Designing a minibinder against a Desulfobulbaceae host-attachment protein

The target is a protein from Desulfobulbaceae, annotated as required for attachment to host cells, and the sequence here may be just one of its domains. Its site spans helices, strands and loops, mixing hydrophobic side chains with several arginines.

Target sequence: MNIYLYAVNDTPRVEKLAASIGPIAGAQVIRLGEDFTFDRCHNRGMRNDDIFVLVLDGVAELKRFLNNKELLADFRLVILLADNSQQMAVQAHALMPRFISHLDRDIDEIICVFERMIRFCGRSER

Starting binder, 90 residues: QSLLIKPLNDLALEFEGDVIASFAEDPNGKIYVNVFAELDDEEIDFYFTYDINTGDVEEIFPGLSEKQQKKVRKLIKKIIPEILEYIRNQ

Modelled complex:
């Protein structure tokens, strides 16, 4: 199982998140940046049991993913919002993620959700 | 009887250790909910909206069997009041 972490801005918060997630899964956290293209999702060998984490900074970036949501439909999606607006939170639900949170919240609560999501995978083989 | 509830943040609740619901309310009182659940050792994802003003529920059940849909509908009825209480107390 791989965890793909998309973030355009490599802030200290994003780095701390990446460092905290990897040990939980015993899996590689693969960083995706602004050079990410949706063609690369297909060509990277991403699997249905892989986790895709989207750190979204604003509505324009969210719309880019919304316009391509069918390419993400089979992944276990987690969305972390750097934009705390109500509109952003509401619109992000259209990507049908397993979990949405704000990036600037307590990182321990985000990590707790990752532990739960990974335990579900370990207890149940889909 | 209410579910055992653990708030994860202002956008999500965990129920009975096996269900995570993420939610947001729009300005018109429509609540969008994405649920990740373990039911009978199966992982289930489903989605619904709840309109606070009308009580209407709109469901999206990707790939769920009719038996799974019946279980999910019972769970939705338990989740809605808890989300409403959490939002009201924020």

All structures and outcomes here come from prediction, and none has been measured.

The binder starts with a sheet against the site, its Ser22 hydrogen-bonding to the backbone of the target's Ile100. Each step mutates the reference, the best design so far, which changes only when a variant outranks it. Every residue named from 76 upward is the target's, and lower numbers are the binder's.

What does I5S do in a binder loop? The predicted effect is neutral, and the starting design remains the reference. Neither isoleucine nor serine holds a lasting contact, although elsewhere Asn9 reaches the target's Asp106 and Ile20 reaches Arg116.

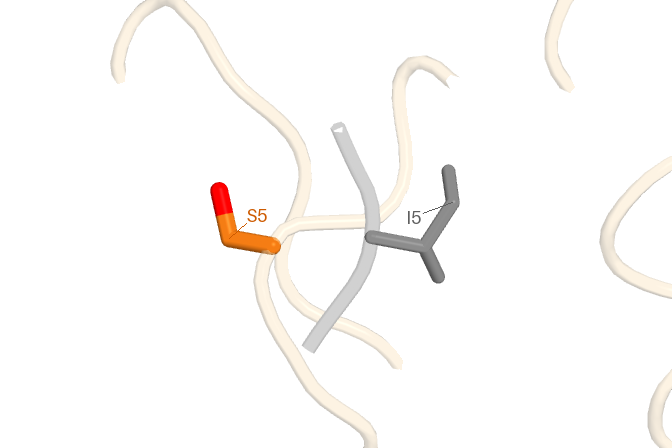
I5S, with no target residue near enough to draw; close-ups show old side chains gray, new ones orange and target residues blue. In every panel, a dashed line is a polar contact in that particular model; only those that persist from model to model count as bonds in the text.

How does F23W fare in the second strand? It scores below the reference. Either ring only grazes the target's His93. Glu43 gains contact with Arg98 while Asn34 loses Met96, but these changes do not clearly explain the drop.

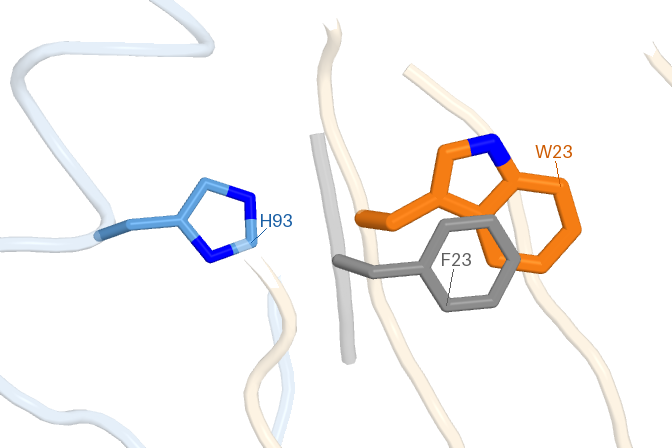
F23W beside the target's His93.

What about N9T+I44Y? The pair is expected to hurt binding. Thr9 lacks the hydrogen bond Asn9 made to the target's Ser101, and neighboring Asp10 loses its salt bridge to Arg105. Position 44 stays off the interface with either residue, and the two effects cannot be separated.

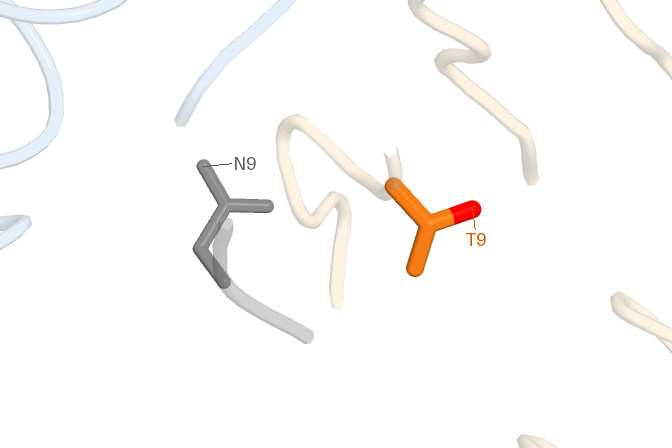
N9T, with the old binder laid onto the new pose and no target residue close enough to draw.

What happens with F36A in the third strand? The variant underperforms badly in silico. Phe36 lies against the target's Arg98 and Met117, whereas alanine reaches only Arg98. The binder repositions, and Asn9 and Leu11 lose contacts. The large ring probably fills a space that a methyl group cannot.

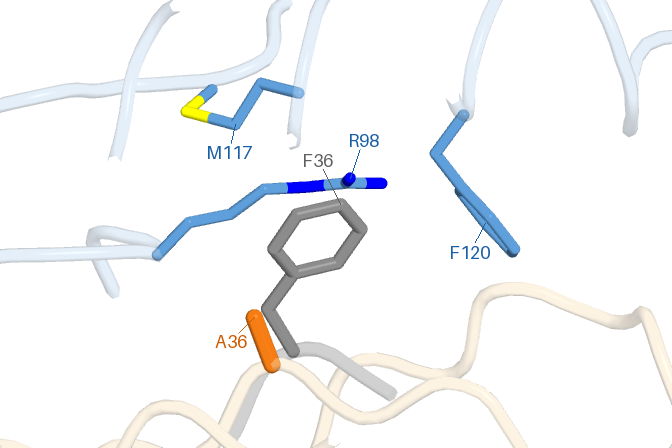
F36A with the target's Arg98, Met117 and Phe120.

How does S22F+E43L compare? It scores far below the reference. Ser22 had bonded to the target's Ile100 backbone, and Glu43 had formed salt bridges with Arg76 and Arg98. The variant cannot be placed reliably, so its contacts are unknown. Neither new side chain can make those polar bonds, and either mutation could be responsible.

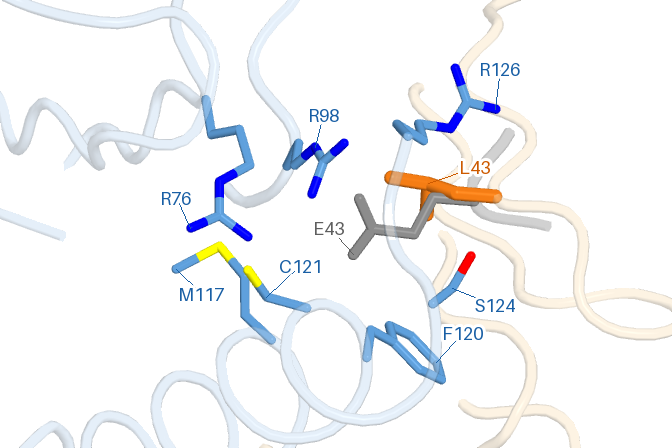
E43L laid onto the earlier design's pose, near the target's Arg76, Arg98 and Phe120.

What comes of P27E+N34S? The pair is predicted to improve binding, and the variant becomes the reference. Ser34 keeps Asn34's hydrogen bond to the target's His93 and its contact with Pro97, while no longer pressing against His93 and Met96. Loop position 27 makes no stable contact before or after. A smaller polar residue may fit better at 34, but neither mutation is tested alone.

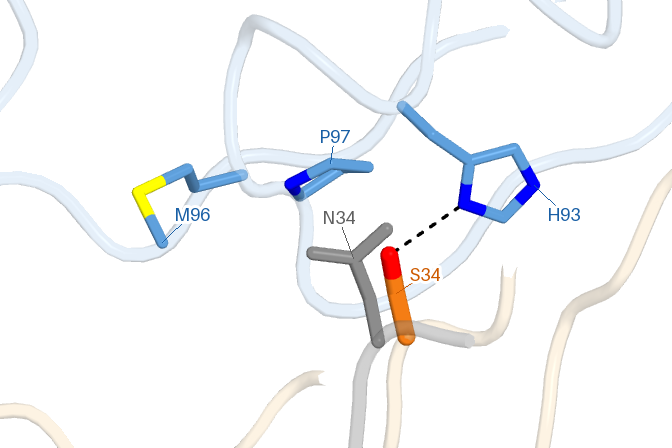
N34S with the target's His93, Met96 and Pro97.

What does E43D change in the fourth strand? It scores level with the reference and is set aside. Aspartate retains the salt bridges to the target's Arg76 and Arg98 and the contact with Phe120, suggesting that charge matters more here than length.

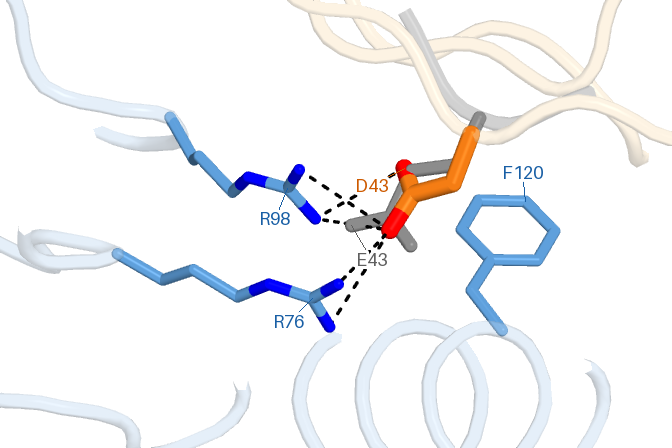
E43D with the target's Arg76, Arg98 and Phe120.

And L8G+D10P, where a loop meets the first strand? No clear change in binding is predicted, so the reference stands. Glycine gives up Leu8's faint contacts with the target's Phe99, Glu109 and Val113. Proline removes Asp10's salt bridge to Arg105, and Asn9 lets go of Ser101. These links appear dispensable here.

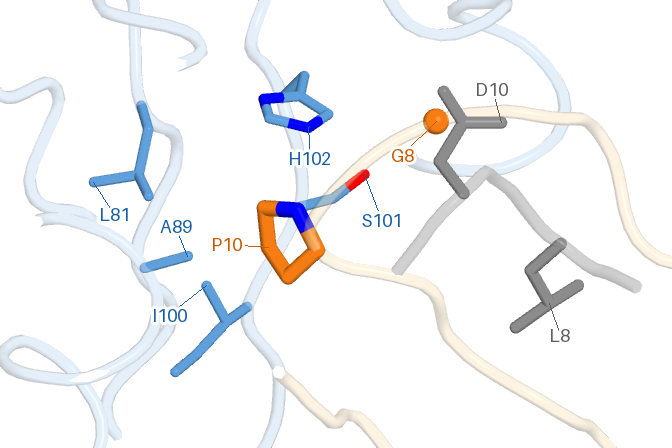
L8G+D10P, with the old binder laid onto the new pose, near the target's Leu81, Ala89, Ile100, Ser101 and His102.

What does I5S do now, alongside P27E+N34S? It outperforms the reference in silico and is carried forward. Position 5 still has no lasting contact. The starting design's salt bridge from Glu38 to the target's Arg123 reappears, but the contacts do not explain why the same mutation fares differently this time.

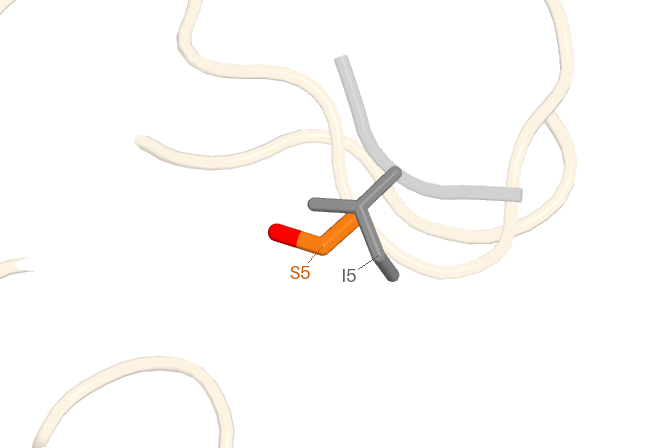
I5S, with no target residue within drawing distance.

How about L8H? The predicted effect is negative. Leu8 now rests against the target's Phe99 and Glu109, while histidine moves to Ile100, Ser101 and His102, hydrogen-bonding to the Ile100 backbone. Asn9 loses Ser101, Leu11 loses Ala89 and Phe36 loses Arg116. The polar ring may suit this spot poorly despite its new bond.

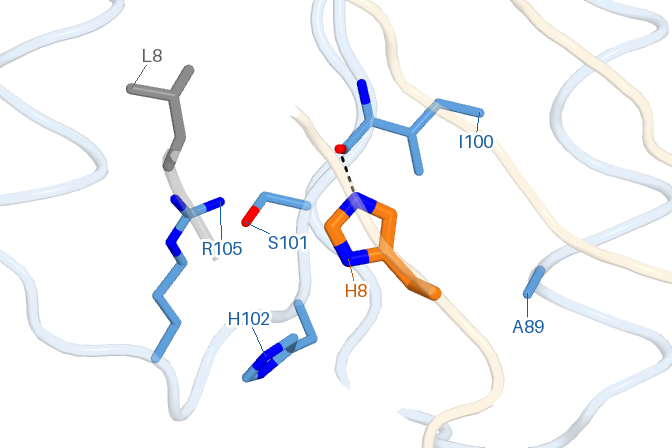
L8H, with the old binder laid onto the new pose, near the target's Ile100, Ser101 and His102.

Where does E14D+E43W land? It scores far below the reference. The shorter Asp14 loses Glu14's salt bridge to the target's Arg116. Trp43 still meets Phe120 but cannot pair with Arg76 or Arg98, and the binder sits differently. Lost charge pairing is a plausible cause, though either position could contribute.

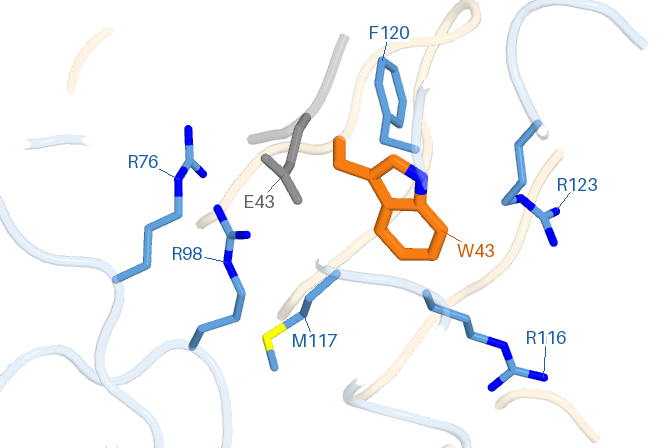
E43W with the target's Arg76, Arg98 and Phe120.

What follows from F36H+D45H? The pair is predicted to impair binding. His36 hydrogen-bonds to the target's Arg116 and the Arg98 backbone, but lacks Phe36's contact with Met117. His45 replaces a salt bridge to Arg98 with a hydrogen bond and close contact. As with alanine, losing Met117 may matter, although D45H clouds the comparison.

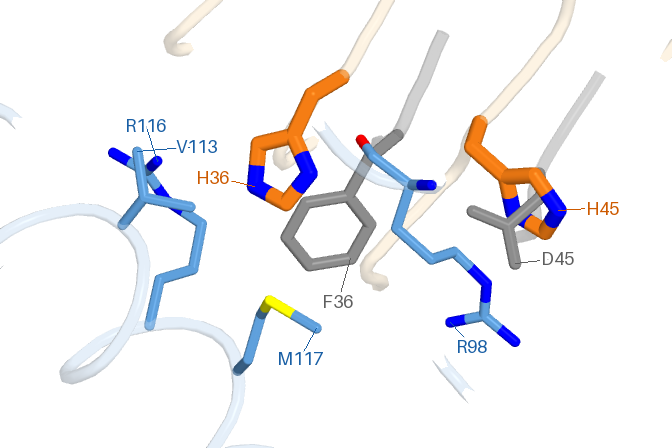
F36H+D45H with the target's Arg98, Val113, Arg116 and Met117.

How does L8V+V33I do? It about ties the reference in silico and is not kept. Val8 trades the target's Phe99 and Glu109 for Ile100 and Ser101, while Pro7 gains contacts and Asn9 and Leu11 lose some. Position 33 only brushes His93 either way. The binder's early loop seems to have several comparable arrangements.

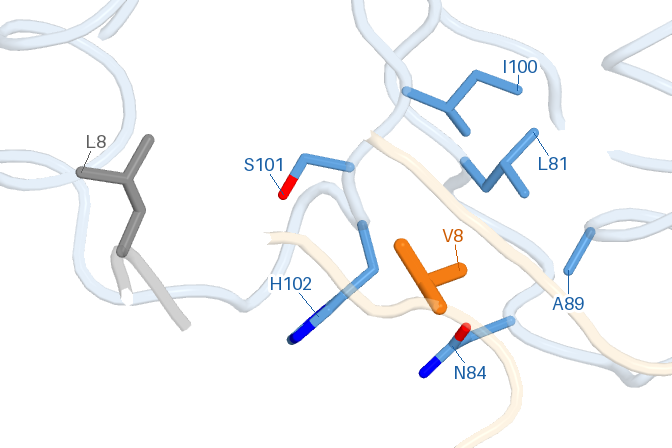
L8V, with the old binder laid onto the new pose, near the target's Ile100 and Ser101.

What is the effect of A12L+E43Y? It is expected to hurt binding severely. Leu12 touches the target's Arg116 where alanine touched Phe99, and the binder moves. Tyr43 keeps Phe120 but loses both salt bridges. Every variant without an acid at 43 fares much worse, which suggests the charge is needed, though each carries a second mutation.

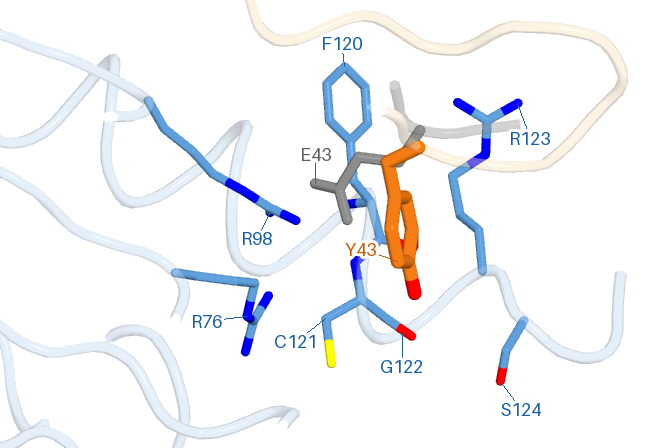
E43Y with the target's Arg76, Arg98 and Phe120.

What about E42V, next door? The predicted effect is negligible, and the reference is unchanged. Glu42 only skims the target's Phe120 and valine makes no lasting contact, so this acid seems to contribute little.

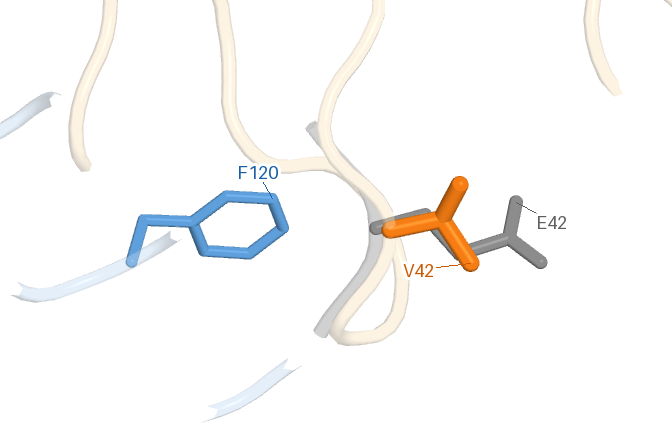
E42V beside the target's Phe120.

What does I60V do in the fifth strand? It scores on a par with the reference and is dropped. The shorter valine loosens contact with the target's Met96, while Arg116 exchanges its contact with Ile20 for a salt bridge with Asp18.

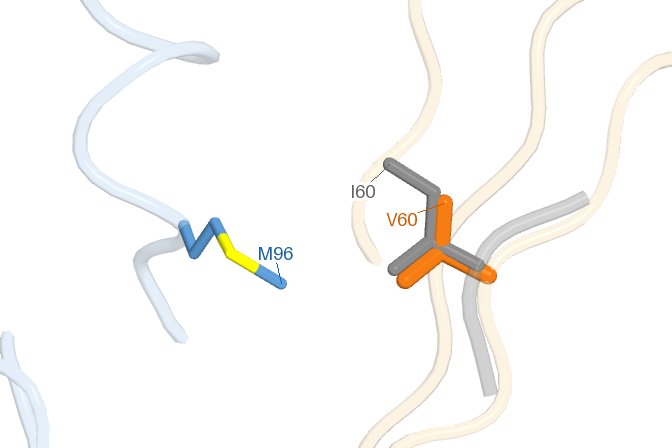
I60V beside the target's Met96.

And E42D? Binding is predicted to stay about the same, so Glu42 remains. Aspartate keeps the charge and loses the faint touch on the target's Phe120, again consistent with a peripheral position.

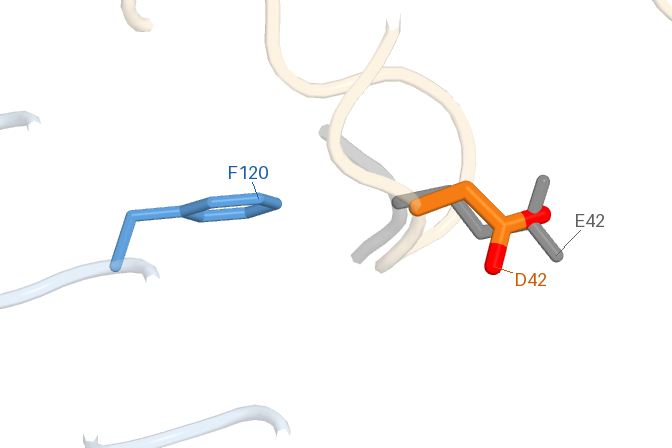
E42D beside the target's Phe120.

How does D45G fare in the fourth strand? It scores above the reference and replaces it. Glycine gives up the salt bridge to the target's Arg98, leaving only a slight touch. The binder resettles, with Pro7 meeting Asn84, Ser85 and Gln86 as Asn9 and Leu11 lose contacts. Removing the side chain may permit a better overall fit, though similar loop changes also occur in variants that gain nothing.

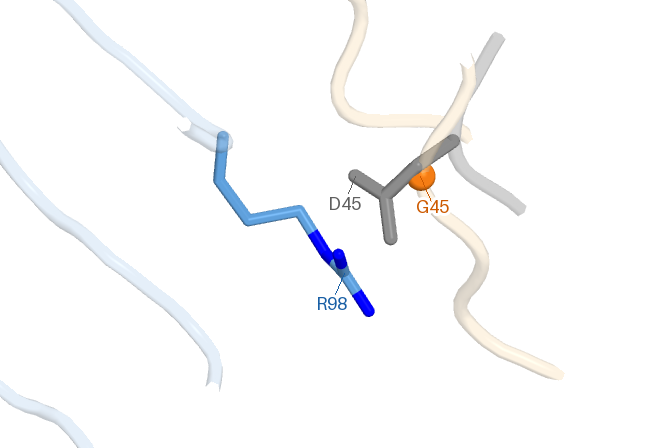
D45G beside the target's Arg98.

The best design overall carries I5S+P27E+N34S+D45G. It scores far above the start, and its interface is predicted with confidence.

Final binder: QSLLSKPLNDLALEFEGDVIASFAEDENGKIYVSVFAELDDEEIGFYFTYDINTGDVEEIFPGLSEKQQKKVRKLIKKIIPEILEYIRNQ

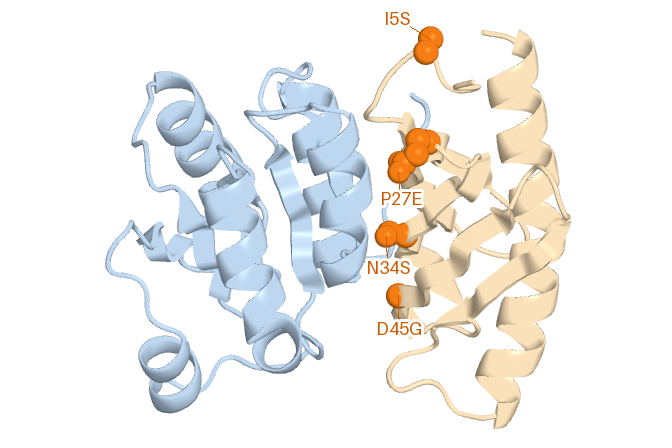
The final complex, with the target pale blue, the binder pale orange and side chains that differ from the start as orange spheres.

What does this target want from a binder? The predictions favor a large hydrophobic ring at binder position 36, against the target's Arg98, Arg116, Met117 and Phe120. They also favor an acid of either length at 43, near Arg76. Small polar residues appear to suit 22 and 34, bonding to the Ile100 backbone and His93, and glycine is preferred to aspartate at 45.

Around these, the final model covers hydrophobic surface, with Ile20 on the target's Phe99 and Val113, Ala24 and Tyr32 on Val90, and Tyr47 and Ile60 on Met96. Pro7 and Leu8 settle around Asn84. Most of these residues are untested by mutation.

The predictions argue against alanine at 36, tryptophan at 23 and histidine at 8. With less certainty, because the mutations come in pairs, they disfavor histidine at 36 and bulky uncharged residues at 22 or 43. Not every salt bridge needs preserving, and extra hydrogen bonds do not by themselves bring better predicted binding.